# Tuning an antibody against a halobacterial DUF7344 protein

The target is a DUF7344 domain-containing protein from Halobacteria. The site is an acidic surface made of helices, the loop between them and neighboring strands.

Target sequence: MSPDDPVHDVGTLSLDACLELLSNRQRRVILEFFLDSETNHASVDELISEIINEEASRTGERPGHDAVASTMFHVHLPKFADANVLEYDTRHLEVRYRGDPLIEAAYAKIQEIE

The starting antibody Fv: VH: QVQLVQSGAEVKKPGSSVKVSCKASGGSFGRSKVSWVRQAPGQGLEWMGWINPSSGSINYAQKFQGRVIITADESSNTAYMELNSLKSEDTAVYYCAKGDRRELGRTSRGKNRVKVIWGQGTMVTVSS VL: DIVLTQTPLSLPVSLGDQASISCRSSQSDSFKGDNDDHHWYLQKPGQSPKLLIYKNSKRASGVPDRFSGSGSGTDFTLKISRVEAEDLGVYFCSQLLFENGKTFGAGTKLELK

All structures and binding outcomes here are computationally predicted, not measured. Antibody residues are marked VH or VL and numbered sequentially along each chain; unmarked residues are the target's.

## Around the target's central loop

The first mutant changes VH Val114 to Pro in CDR-H3, where valine rests against Asp36, Ser37 and Glu38. The calculation disfavors it. Proline keeps only Glu38, while VH Arg101 loses its hydrogen bond to the Phe33 backbone and VH Arg102 its salt bridge to Glu32. The rigid ring probably distorts CDR-H3.

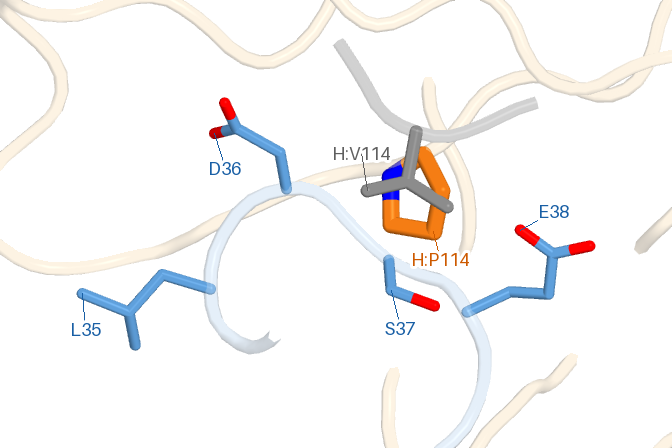
VH Val114 to Pro beside Asp36, Ser37 and Glu38, with the old side chain gray, the new one orange and target residues blue. The close-ups each come from a single predicted structure, whose polar contacts are dashed; the text follows the consensus of the predictions, so the two can differ.

Next, VH Leu104 to Pro is paired with VL Asp37 to Asn. The leucine lies on Asn53 and Ser57, and the aspartate hydrogen-bonds to Thr39 and the Asn40 backbone. By the model, this mutant is less likely to bind. Proline merely grazes Glu54, and asparagine bonds to His41 instead of its predecessor's partners. Either loss could be responsible.

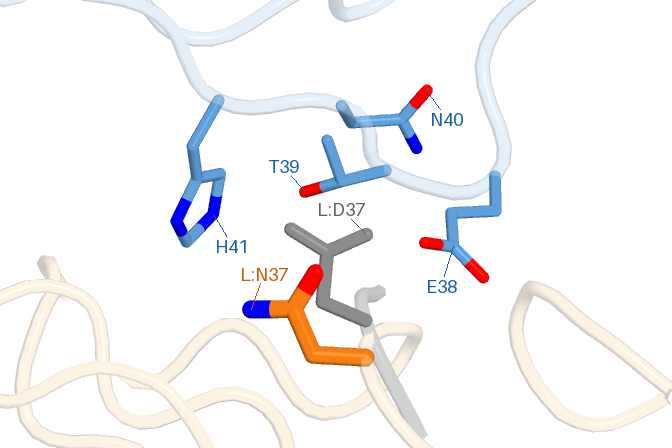
VL Asp37 to Asn near Thr39, Asn40 and His41.

VL Leu96 to Thr alters a CDR-L3 residue that sits against Thr39. This mutant is strongly favored by the calculation and replaces the starting design as the incumbent, the best so far. Threonine contacts His41 and makes a backbone hydrogen bond with Arg96, while VH Arg102 gains one with Asp36. A smaller, polar side chain may let the antibody settle better against this polar loop.

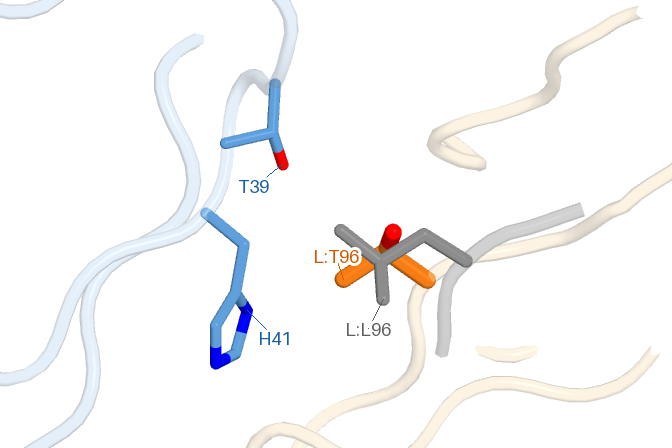
VL Leu96 to Thr with Thr39 and His41.

## The strands and the Glu46 helix

VL Phe31 to Trp comes together with VL Glu99 to Ser. The phenylalanine covers Glu87, Tyr88 and Asp89; the glutamate hydrogen-bonds to His92 and has a backbone bond with Glu94. The model rates the pair less likely to bind. Tryptophan extends to Glu94, Val95 and Arg96, but serine gives up the glutamate's bonds, which may outweigh the wider aromatic contact.

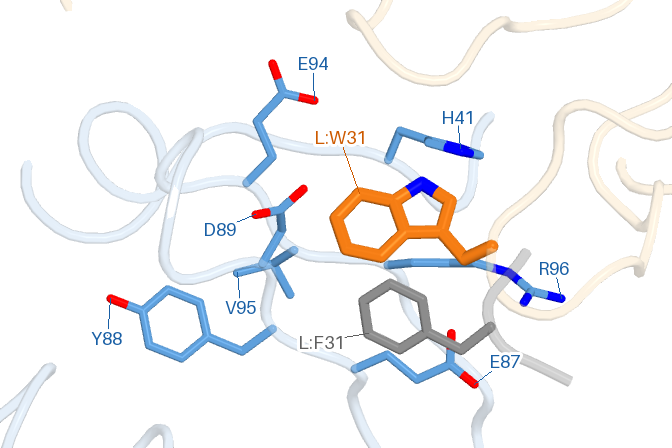
VL Phe31 to Trp beside Glu87 to Asp89 and Glu94 to Arg96.

Another mutant combines VH Asn52 to Leu with VL Lys102 to Arg. The asparagine hydrogen-bonds to Glu46, and the lysine has no stable partner. The calculation strongly disfavors the result. Leucine still touches Glu46 and arginine forms a salt bridge with Glu38, but VH Arg102 loses its backbone bond with Asp36. Putting a nonpolar group against a carboxylate may be costly, though the mutations cannot be separated here.

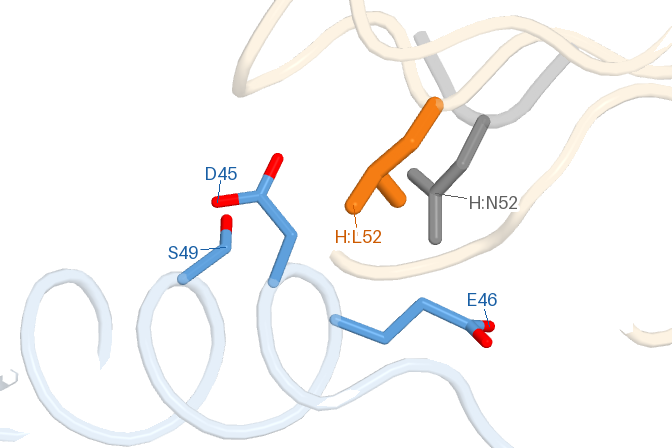
VH Asn52 to Leu near Asp45, Glu46 and Ser49.

VL Lys32 to Asp reverses a CDR-L1 charge that only brushes Asn84, Glu87 and Arg98. Binding becomes less likely, by the model. Aspartate forms salt bridges with Arg96 and Arg98 but also sits close to Glu87, and that repulsion may outweigh them.

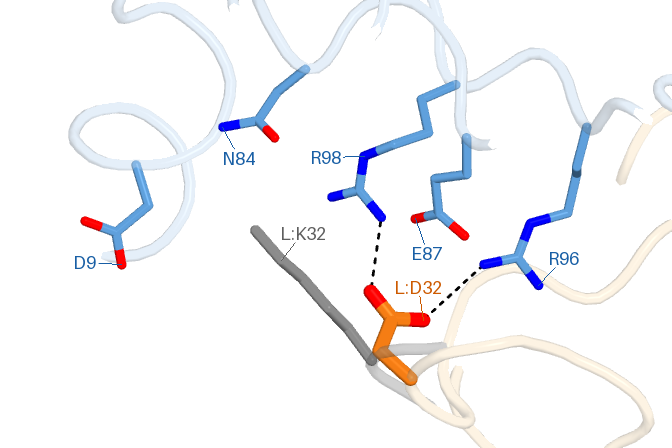
VL Lys32 to Asp among Glu87, Arg96 and Arg98.

VH Gly30 to Asn accompanies VH Ser55 to Leu. The glycine makes no lasting contact, and the serine, in CDR-H2, skims Asp45, Glu46 and Ser49. The calculation favors this mutant, so both mutations enter the incumbent. Leucine lies against Asp45 and Glu46, asparagine finds no steady partner, and VH Arg101 regains the Phe33 backbone bond it lacked in the previous incumbent. Fuller packing on the helix is a plausible reason, although neither mutation is tested alone.

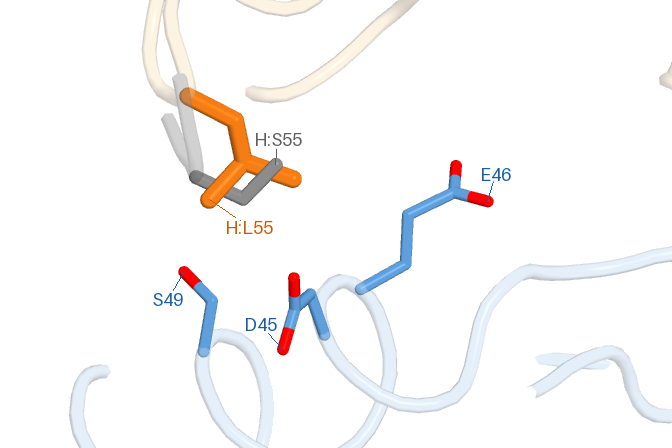
VH Ser55 to Leu beside Asp45, Glu46 and Ser49.

## The helical face and its adjoining loop

VH Leu104 to Phe is tried with VL Tyr54 to Lys. The leucine now contacts Asn53 and Glu54, and the framework tyrosine leans on Glu38. This combination is disfavored by the calculation. Phenylalanine adds Glu50 and Ser57, and lysine bonds to the Ser37 backbone while still touching Glu38, but VH Val114 slips off Glu38. The contacts do not clearly explain the result.

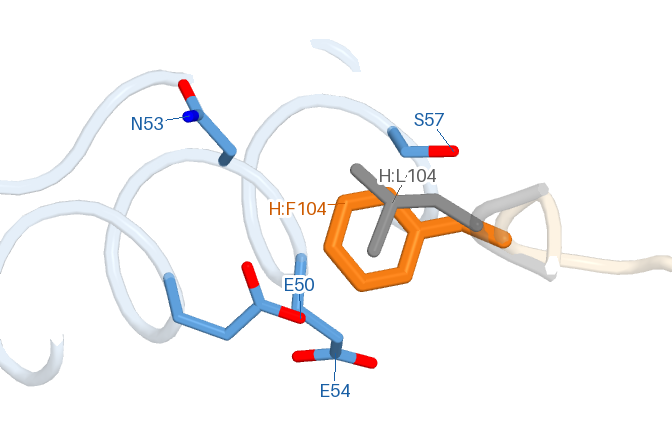
VH Leu104 to Phe along Glu50, Asn53, Glu54 and Ser57.

The next mutant joins VH Arg101 to Gly with VL Tyr54 to Met. The arginine lies against Phe33, hydrogen-bonds to its backbone and forms a salt bridge with Asp36; the tyrosine touches Glu38. By the model, it is far less likely to bind. Methionine keeps the Glu38 contact, but glycine scarcely reaches Asp36, and VH Arg102 and VH Leu104 lose contacts too. This suggests that the arginine anchors CDR-H3.

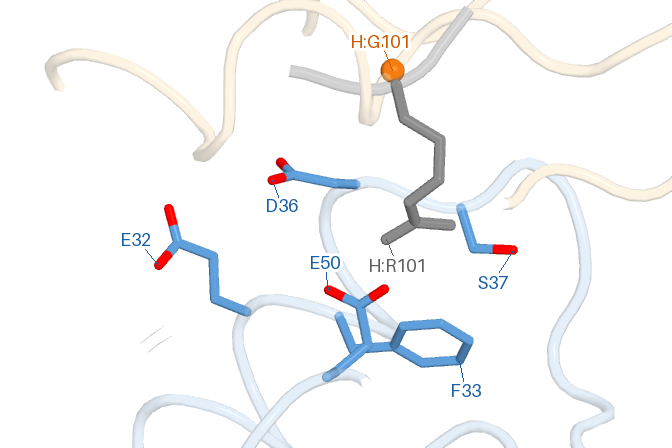
VH Arg101 to Gly near Glu32, Phe33 and Asp36.

VH Asn52 to Leu returns, now with VL Asn100 to Val. In this incumbent VH Asn52 hardly meets Glu46, while VL Asn100 rests on His41. The calculation disfavors the pair. Leucine contacts Glu46, and valine loses hold of His41. Both mutants carrying VH Leu52 fare poorly, which casts suspicion on it without isolating it.

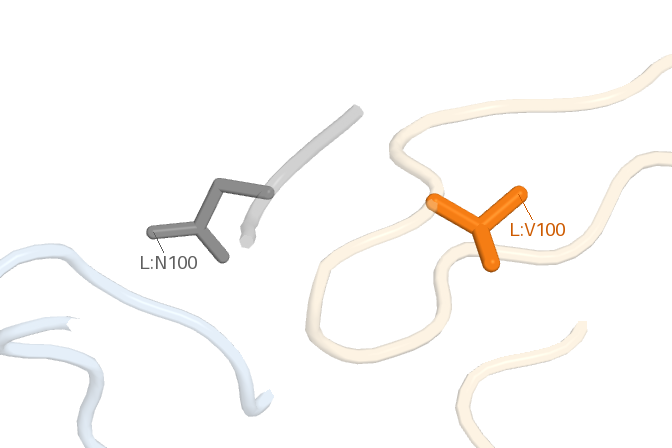
VL Asn100 to Val, with the old binder laid onto the new pose and no target residue close enough to draw.

## CDR-L1 and CDR-H3

VL Phe31 to Trp is now made alone, where phenylalanine touches Glu87, Tyr88, Asp89 and Arg96. The model finds it about equally likely to bind, and the incumbent stays. Tryptophan adds Glu94 and Val95, while VL His39 loses its bond to the Glu38 backbone. The larger ring apparently brings no net gain, which points to VL Glu99 to Ser as the earlier liability, albeit in a different background.

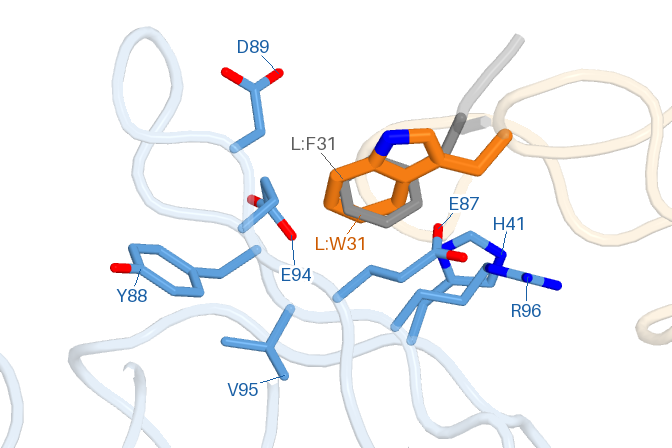
VL Phe31 to Trp with Glu87, Tyr88, Asp89, Glu94, Val95 and Arg96.

VH Arg101 to Leu is coupled with VL Asp36 to Gly. The arginine holds the target's Phe33 and Asp36, and the VL aspartate makes a backbone hydrogen bond with Asn40. The mutant is heavily disfavored by the calculation. Leucine contacts only Ser37, glycine grazes His41, and VL Glu99 ends up near the like-charged Glu94. Nonpolar bulk seems a poor substitute for arginine's polar bonds, though the glycine may contribute.

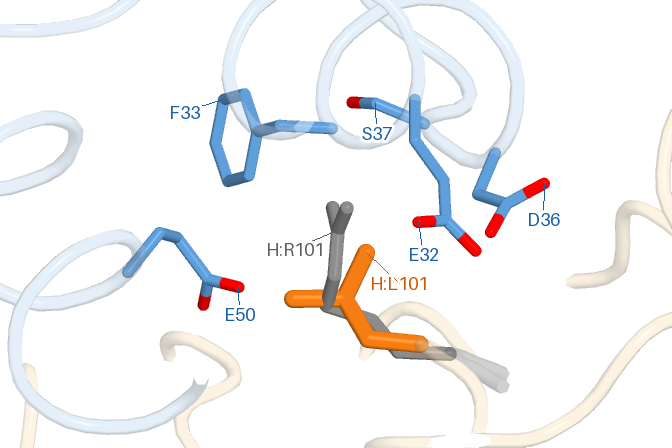
VH Arg101 to Leu near Phe33, Asp36 and Ser37.

VH Arg101 to Phe changes the same partner of Phe33 and Asp36, alongside VL Asp29 to Val, where aspartate lightly touches Arg96. Binding is much less likely, by the model. The antibody cannot be placed reliably, so there are no new contacts to interpret. Every replacement of VH Arg101 accompanies a large predicted loss, although each has a companion mutation.

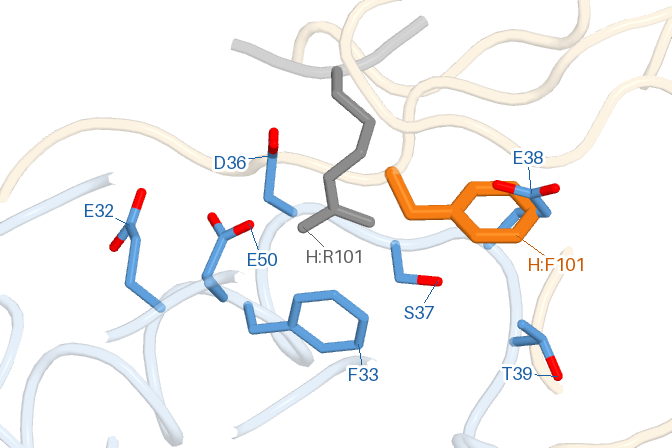
VH Arg101 to Phe, laid onto the earlier design's pose, near Phe33, Asp36 and Ser37.

VH Asp100 to Arg is combined with VL Phe31 to Trp. The aspartate has no consistent target contact, and the phenylalanine spans Glu87 to Asp89 and Arg96. Favored by the calculation, this mutant becomes the incumbent. Arginine just reaches Asp36, while tryptophan hydrogen-bonds to Glu87 and lies against Arg98. CDR-L3 also gains contacts with Thr39 and Glu94. Since tryptophan alone is neutral, the gain probably needs the arginine, by itself or in combination. Trading a negative charge for a positive one should suit this acidic surface.

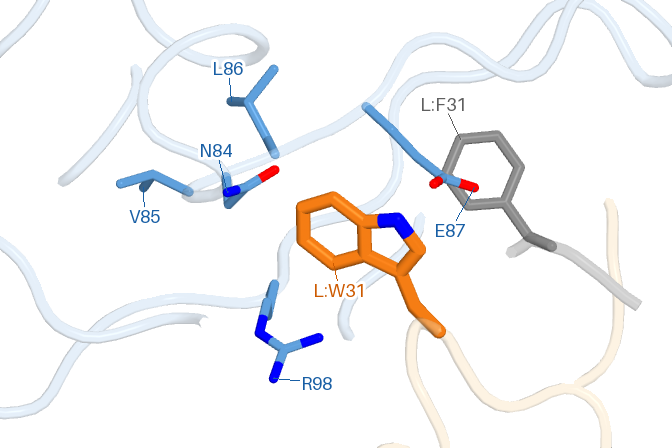
VL Phe31 to Trp near Glu87 and Arg98, with the old binder laid onto the new pose.

## The whole interface

The best design carries VH Gly30 to Asn, VH Ser55 to Leu, VH Asp100 to Arg, VL Phe31 to Trp and VL Leu96 to Thr. By the model it is far more likely to bind than the start, and its interface is predicted with confidence.

Its sequence: VH: QVQLVQSGAEVKKPGSSVKVSCKASGGSFNRSKVSWVRQAPGQGLEWMGWINPSLGSINYAQKFQGRVIITADESSNTAYMELNSLKSEDTAVYYCAKGRRRELGRTSRGKNRVKVIWGQGTMVTVSS VL: DIVLTQTPLSLPVSLGDQASISCRSSQSDSWKGDNDDHHWYLQKPGQSPKLLIYKNSKRASGVPDRFSGSGSGTDFTLKISRVEAEDLGVYFCSQTLFENGKTFGAGTKLELK

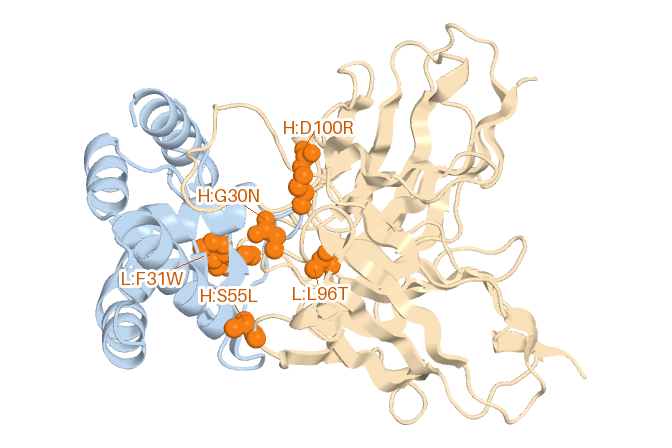
The final complex, with the target pale blue, the binder pale orange and side chains that differ from the start as orange spheres.

The predictions favor positive side chains facing the acidic helices: VH Arg101 at Phe33 and Asp36, VH Arg102 at Glu32, VH Arg31 at Glu50 and VH Lys33 at Glu46, with arginine also at VH 100. At the central loop they favor a small, polar threonine at VL 96, the clearest single gain, amid hydrogen bonds from VL Asp37, VL Lys55 and VL Asn100. Aliphatic packing suits VH 55, 104 and 114, and either phenylalanine or tryptophan serves at VL 31 against the strands.

They argue against proline at VH 114 and an acid at VL 32. On the evidence of paired mutations, they also discourage replacing VH Arg101, VH Leu104 or VL Glu99, and placing leucine at VH 52. Extra contacts alone do not reliably improve predicted binding.